# A nanobody against a Burkholderia DUF3717 protein

The surface this nanobody covers is mostly helical, with a loop alongside, and it mixes hydrophobic side chains with charged and polar ones. It belongs to a DUF3717 domain-containing protein from Burkholderia.

Target sequence: MESRIWTIGDIEQAINIWRARHASTEDGVLCKQARILAVPYTHMFLAGHESIDAAALSAEELDALKNALEPPSENRSE

Starting nanobody: EVKLVESGGGLVQPGGSLRLSCAASGSSSLLFAMGWYRQTPGKQRDLVADILPLGSAYYGDSVKGRFTISRDNTKNTVYLQMNSLKPEDTAVYYCYGVDLLNEDYWGQGTQVTVSS

Computed backbone of the complex, before any changes:
């Protein structure tokens, strides 16, 4: 089983990518994906953890991360 | 209950500077995002800037290079340094914050007027 390590900087970059995607005209201040990633980001920040194993992330969190940083060619139908 | 309290608005001449502050009082946890929106009469609120706990800032195009946002996580407070102010920066500036429960918080707004 392959384990992927993500840094808090990776998560922050993903959040910034989602912020840029929804910079105008959307309802609310932040989109759903940015809010989903906010949870592991803030917990790591408060705990002083610089990295996290992908296995510790929820499927939703991991999907938001990968979509922003490594958009797969076959992720889901659009 | 979280309450956002703005300060630092006022009247300033073109080319001048102001510094806005906003403290989250009654906060039981760190707000994830904090920032500023502004609104002129008859228009929607526009993003001025926001900032994440590690200091990553995002700026609206019209203020980039002139405004600087920062935060003090120990005080749950956000600051906006506004330099090279122009008449078009005249607006009500609203502090905002987002917590981890998907709740948005807005301040009551502070007037910034840039006029000679």
């Amino acid at each position: 089983m392959e384990s992927r390590i993500w840094t808090i900087g990776d998560i922050e970059q993903a959040i910034n990518i989602w912020r840029a995607r929804h910079a105008s005209t959307e309802d609310g201040v932040l989109c759903k994906q940015a809010r989903i990633l906010a949870v592991p980001y803030t917990h790591m920040f408060l705990a002083g953890h610089e990295s996290i194993d992908a296995a510790a992330l929820s499927a939703e969190e991991l999907d938001a991360l990968k979509n922003a940083l490594e958009p797969p060619s076959e992720n889901r139908s659009e | 209950e979280v309450k956002l309290v703005e300060s630092g608005g006022g009247l300033v001449q073109p080319g001048g500077s102001l510094r806005l502050s906003c403290a989250a009082s009654g906060s039981s946890s760190l707000l994830f995002a904090m920032g500023w929106y502004r609104q002129t009469p008859g228009k929607q609120r526009d993003l001025v800037a926001d900032i994440l706990p590690l200091g990553s800032a995002y700026y609206g195009d019209s203020v980039k290079g002139r405004f600087t946002i920062s935060r003090d996580n120990t005080k749950n407070t956000v600051y906006l340094q506004m330099n090279s102010l122009k008449p078009e920066d005249t607006a009500v500036y609203y502090c905002y914050g987002v917590d981890l429960l998907n709740e948005d918080y807005w301040g009551q707004g502070t007037q910034v007027t840039v006029s000679s």

Numbering runs sequentially along each chain and follows no antibody scheme. All structures and outcomes here are computed, and none has been checked by experiment. Each mutant is compared with the parent sequence, the best design up to that point. Edits are always in the binder, and target residues are marked as such.

## Tryptophan in place of Asn102

This edit is expected to reduce affinity. In CDR3, Asn102 rests against target Arg35, and tryptophan also reaches target Leu30 and Ala38. Contacts shift elsewhere, with binder Tyr37 leaving target Val29, but none clearly explains the result.

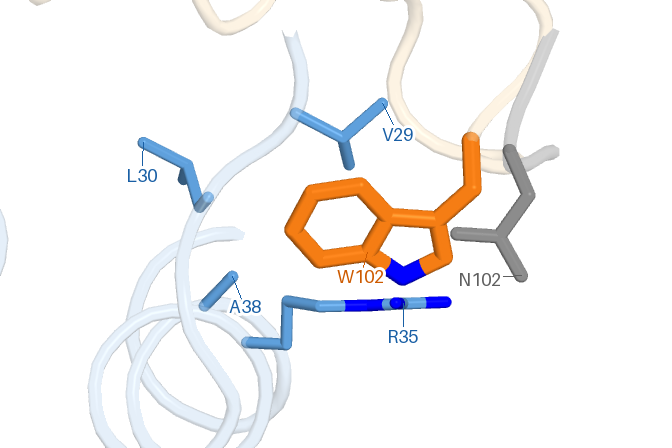
Tryptophan in place of Asn102 near target Leu30, Arg35 and Ala38, with the old binder overlaid on the new pose, the old side chain gray, the new one orange and target residues blue. Dashes in these pictures mark polar contacts in a single prediction; the text goes by what most predictions agree on, which may be fewer bonds.

## Tyrosine in place of Leu54, arginine in place of Ser56, valine in place of Tyr96

Affinity is expected to fall, and the mutant cannot be placed reliably on the target. In the parent sequence, Leu54 of CDR2 nestles among target Ile8, Glu12, Tyr41 and Phe45, Ser56 hydrogen-bonds to target Asn16, and Tyr96 touches target Val29. The larger CDR2 residues may crowd their site.

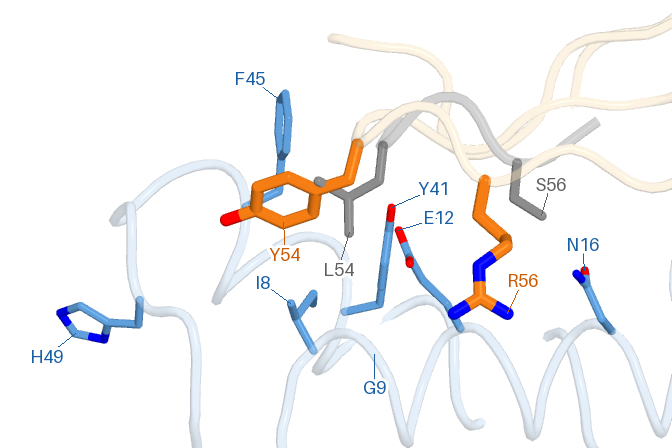
Tyrosine at 54 and arginine at 56, with target Ile8, Glu12, Asn16, Tyr41 and Phe45.

## Methionine in place of Leu52

Lower affinity is expected, with no dependable model of the complex. Leu52 in CDR2 lies against target Ile15, Arg19 and Tyr41. Methionine is also hydrophobic, so leucine's compact, branched shape may be what matters.

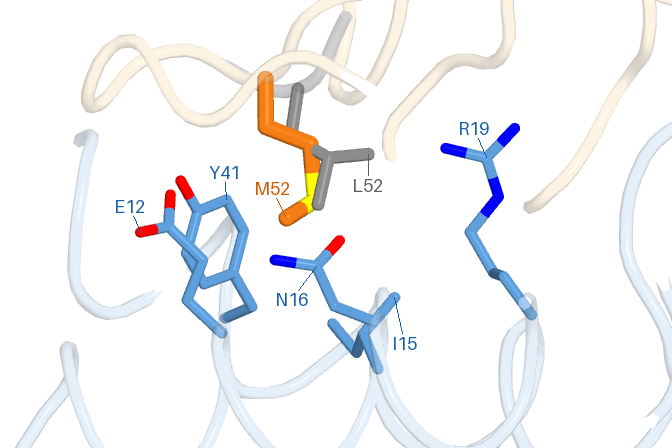
Methionine at 52, with target Ile15, Arg19 and Tyr41.

## Leucine in place of Ala57, aspartate in place of Tyr96, tyrosine in place of Leu100

Together these edits are expected to reduce affinity, and the binder's placement is uncertain. Ala57 only grazes target Arg19, Tyr96 meets target Val29, and Leu100 of CDR3 covers target Ala38 and Thr42. Either added bulk or a charge beside valine could be responsible.

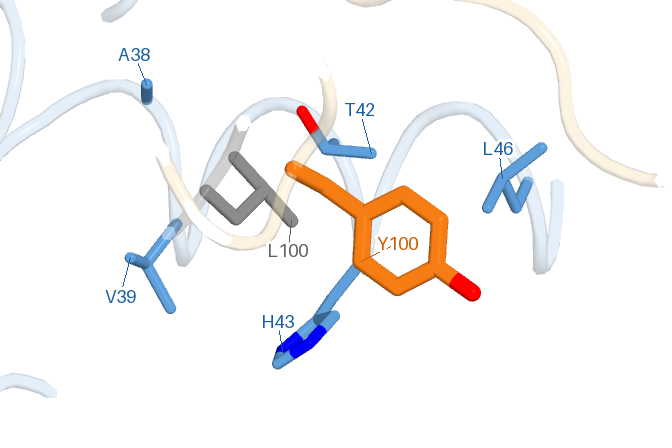
Tyrosine at 100, with target Ala38, Val39 and Thr42.

## Valine in place of Phe32, aspartate in place of Tyr58, isoleucine in place of Tyr96

Expected affinity stays about the same. In CDR1, valine gives up phenylalanine's contacts with target Ile15, Leu30 and Tyr41, keeping Ala38 and adding Thr42. Asp58 loses most of tyrosine's packing around target Arg19, while Ile96 still meets target Val29. New hydrogen bonds from Ser56 to target Arg19 may compensate.

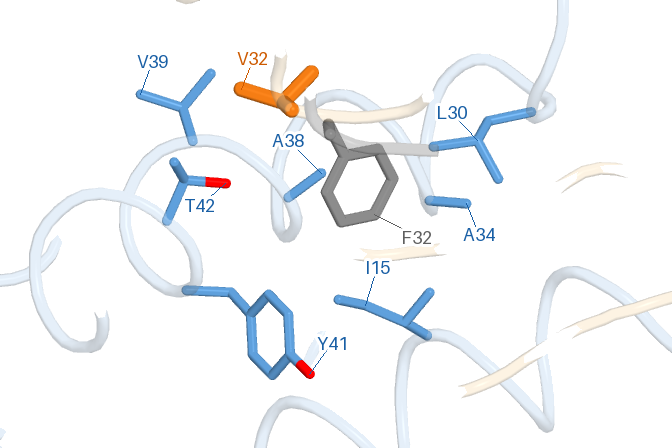
Valine at 32, with target Ile15, Leu30, Ala38, Tyr41 and Thr42.

## Leucine in place of Pro53, glycine in place of Ser56, threonine in place of Ala57

These CDR2 edits are expected to leave affinity essentially unchanged. Leu53 keeps proline's contacts with target Tyr41 and Phase-neighboring Phe45 and adds a backbone hydrogen bond to Tyr41. Serine's bond to target Asn16 disappears, but Thr57 forms a backbone bond there and Gly56 forms one with target Glu12, suggesting an even trade.

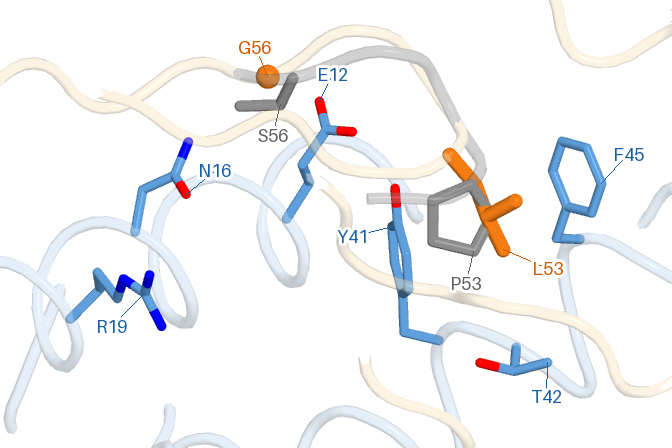
Leucine at 53 and glycine at 56, with target Glu12, Asn16, Tyr41 and Phe45.

## Arginine in place of Tyr58, threonine in place of Val98, alanine in place of Leu100

Little change in affinity is expected. Arg58 still touches target Arg19, though it brings like charges together. Thr98 keeps valine's contact with target Leu30, and Ala100 exchanges target Ala38 and Thr42 for Val39. These positions appear fairly tolerant.

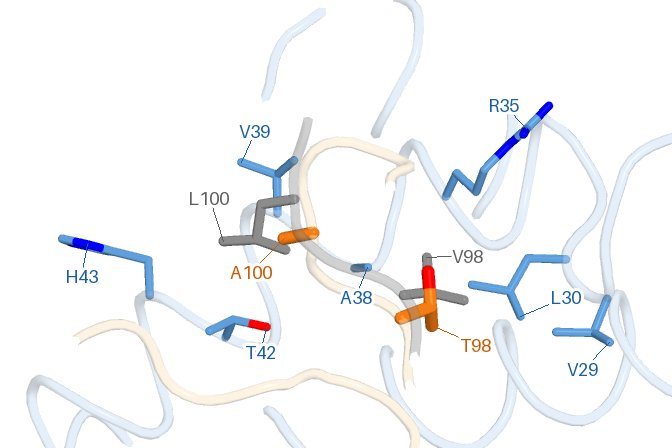
Alanine at 100 and threonine at 98, with target Leu30, Ala38, Val39 and Thr42.

## Tryptophan in place of Phe32, leucine in place of Pro53, alanine in place of Leu100

This combination is expected to enhance affinity. The larger ring at 32 keeps target Ile15, Leu30 and Ala38 and extends to Ala34 and Arg35. Leu53 again adds a backbone bond to target Tyr41, while Ala100 only brushes target Thr42. Tyr96 and Asn102 gain hydrogen bonds to target Arg35.

Tryptophan plausibly fills this hydrophobic patch better, perhaps using room freed at 100, but its contribution is not isolated. All three edits enter the parent sequence.

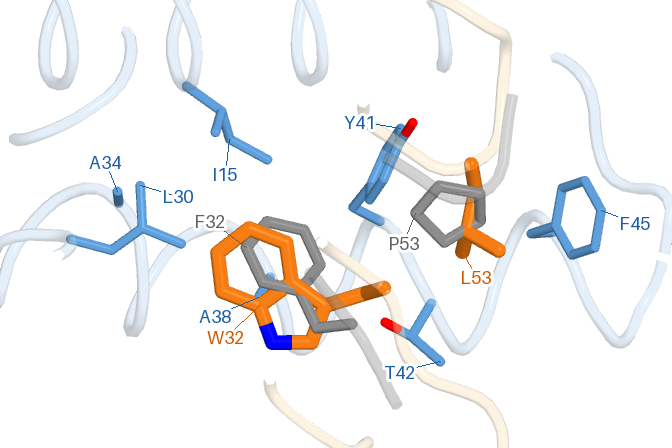
Tryptophan at 32 and leucine at 53, with target Ile15, Leu30, Ala34, Ala38, Tyr41 and Phe45.

## Valine in place of Tyr96, leucine in place of Asn102, alanine in place of Asp104

A large drop in affinity is expected. All three original CDR3 residues engage target Arg35, Tyr96 and Asn102 through hydrogen bonds and Asp104 through a salt bridge. Their nonpolar replacements leave only packing by Leu102, probably depriving the arginine of polar partners.

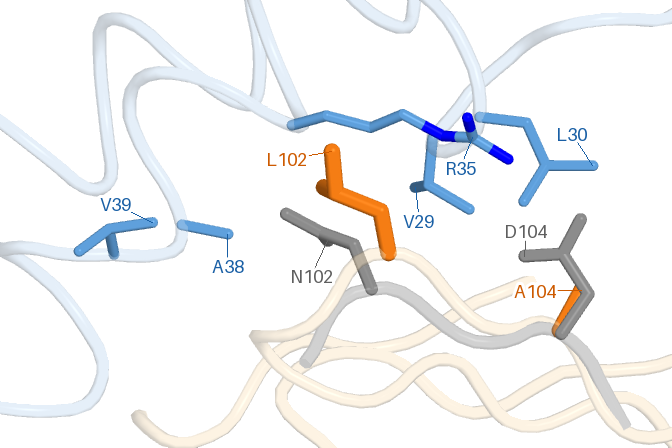
Leucine at 102 and alanine at 104, with target Leu30 and Arg35.

## Alanine in place of Leu52, tyrosine in place of Leu54, serine in place of Asn102

The mutant is expected to reduce affinity sharply and yields no trustworthy complex. Both leucines ordinarily sit against target Glu12 and Tyr41, while Asn102 bonds to target Arg35. Shrinking one leucine and enlarging the other may spoil the fit of CDR2.

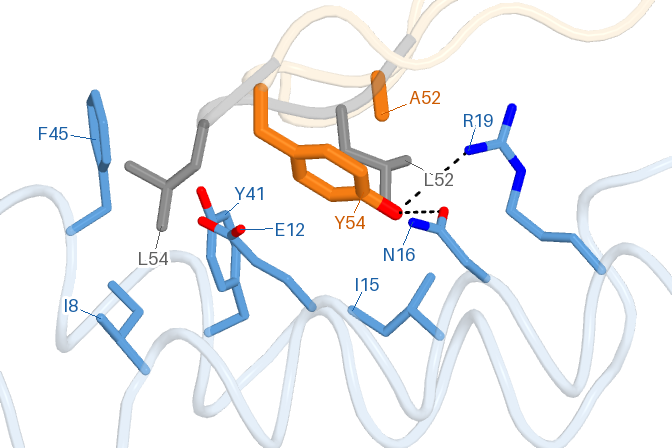
Tyrosine at 54 and alanine at 52, with target Glu12, Ile15, Tyr41 and Phe45.

## Tryptophan in place of Asp104

Here affinity is expected to decrease. The salt bridge with target Arg35 gives way to packing against target Leu30. Because this edit comes alone, it suggests that the charge pair is worth more than the added hydrophobic contact.

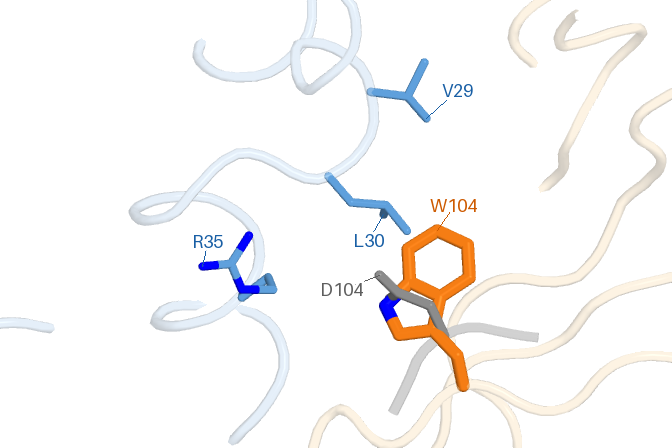
Tryptophan at 104, with target Val29, Leu30 and Arg35.

## Tryptophan in place of Asn102

In the current parent sequence, this edit is expected to enhance affinity, and it is kept. Asparagine's hydrogen bonds to target Arg35 go, but the ring lies along target Lys32, Arg35 and Ile36, whose side chains all offer hydrocarbon surface.

In the starting nanobody, the same tryptophan faced target Leu30 and Ala38 and was expected to reduce affinity. The intervening edits at 32, 53 and 100 apparently change where it can settle.

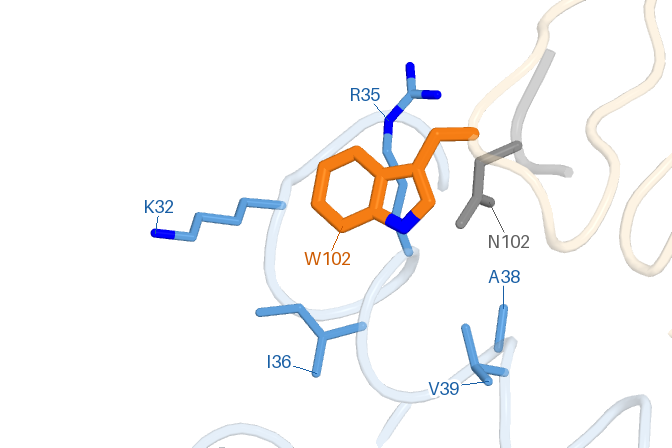
Tryptophan at 102, with target Lys32, Arg35 and Ile36.

## Isoleucine in place of Leu54, aspartate in place of Ser56, phenylalanine in place of Tyr58

Expected affinity falls steeply. Ile54 retains leucine's contacts, and Phe58 stays on target Arg19. Asp56 keeps serine's bond to target Asn16 but loses the one to Arg19 and puts a negative charge beside target Glu12. Repulsion is the likeliest cause, though the edits are not tested separately.

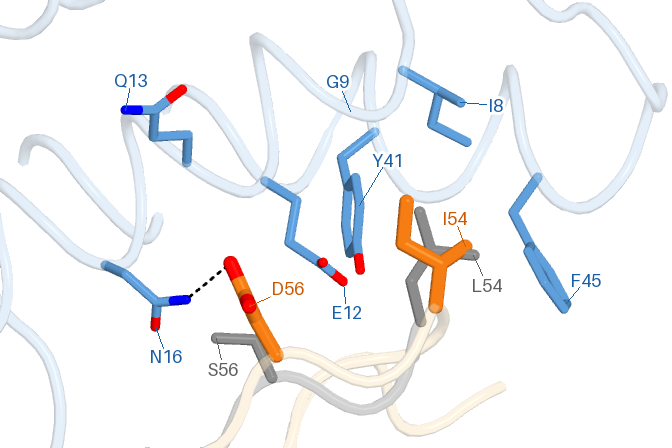
Isoleucine at 54 and aspartate at 56, with target Ile8, Glu12, Asn16 and Tyr41.

## Leucine in place of Ala33

This CDR1 edit is expected to reduce affinity. Alanine touches target Val29, whereas leucine reaches target Arg19 and Leu30. Meanwhile Tyr58 loses its packing against target Arg19 and Trp32 leaves target Val29, so the extra bulk may disturb other contacts.

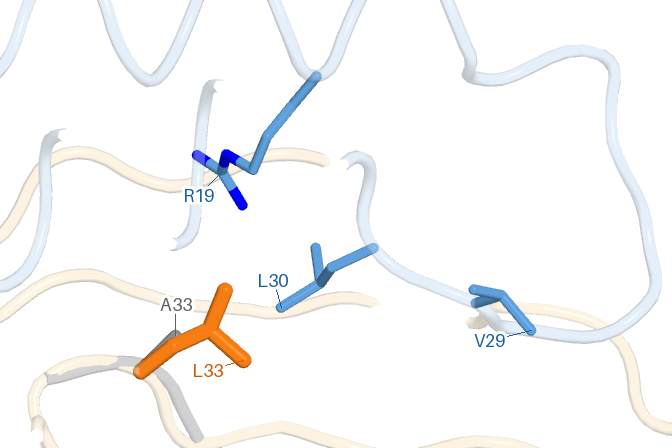
Leucine at 33, with target Arg19, Val29 and Leu30.

## Leucine in place of Ala33, asparagine in place of Tyr58, alanine in place of Val98

Affinity is expected to rise, and the mutant becomes the parent sequence. Leu33 again reaches target Arg19 and Leu30. Asn58 gives up tyrosine's packing and merely skims target Arg19, while Ala98, like valine, makes only slight contact. Trp32 regains target Leu30, and framework Trp106 meets target Val29.

Since Leu33 alone is unfavorable, one or both smaller residues must contribute, perhaps by making room for it.

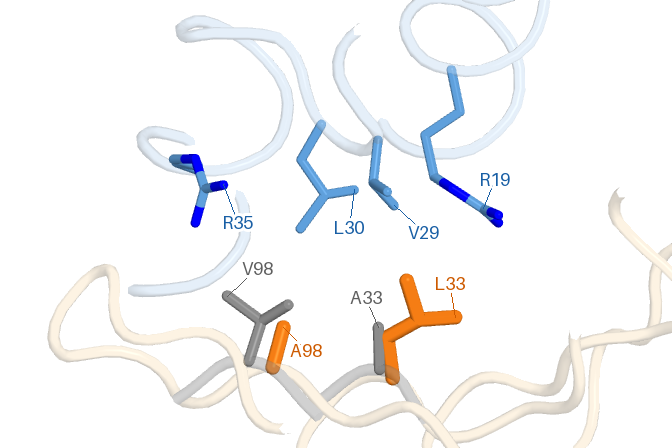
Leucine at 33 and alanine at 98, with target Arg19, Val29 and Leu30.

## Leucine in place of Trp32, valine in place of Leu53, leucine in place of Asp104

These edits are expected to reduce affinity greatly. The binder shifts on the target, and Leu32 loses tryptophan's contacts with target Ile15, Leu30, Ala34 and Ala38. Val53 lacks the backbone bond to target Tyr41, and Leu104 trades the salt bridge with target Arg35 for contact with Val29. Any of these losses could contribute.

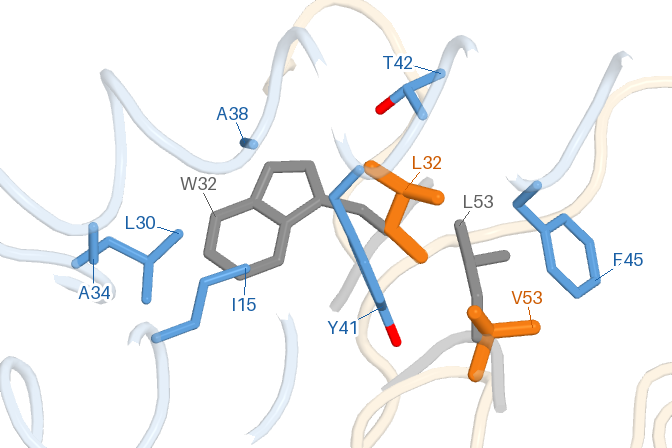
Leucine at 32 and valine at 53, with target Ile15, Leu30, Ala38, Tyr41 and Phe45.

## What this target wants from a binder

The best design carries Trp32, Leu33, Leu53, Asn58, Ala98, Ala100 and Trp102. Its interface is modelled with confidence, and its expected affinity is far above that of the starting nanobody.

Final nanobody: EVKLVESGGGLVQPGGSLRLSCAASGSSSLLWLMGWYRQTPGKQRDLVADILLLGSANYGDSVKGRFTISRDNTKNTVYLQMNSLKPEDTAVYYCYGADALWEDYWGQGTQVTVSS

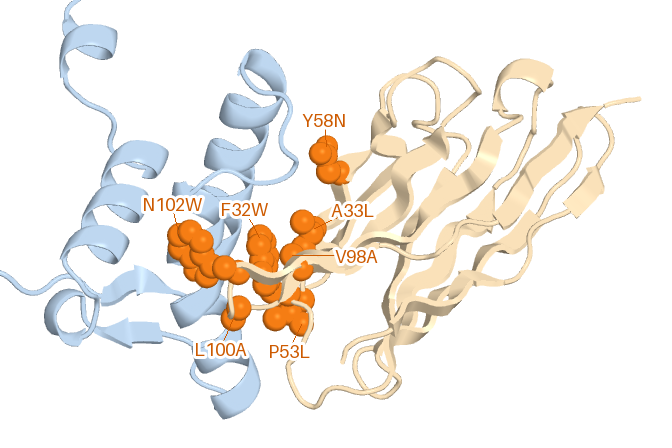
The final complex, with the target pale blue, the binder pale orange and side chains that differ from the start as orange spheres.

The predictions favor a large aromatic residue at binder position 32, spanning target Ile15, Leu30, Ala38 and Tyr41, and leucines at binder positions 30, 52, 53 and 54 around target Tyr41 and Phase-neighboring Phe45. Each target arginine has an acidic partner: Asp104 pairs with Arg35, and Asp50, which is never varied, with Arg19. Small, uncharged Ser56 suits target Glu12 and Asn16.

Added bulk depends on context. Trp102 is favored after the edits at 32, 53 and 100, and Leu33 alongside smaller residues at 58 and 98. The predictions argue against removing the charge at 104 or putting methionine at 52 and, less directly, against tyrosine at 54 or an acid at 56.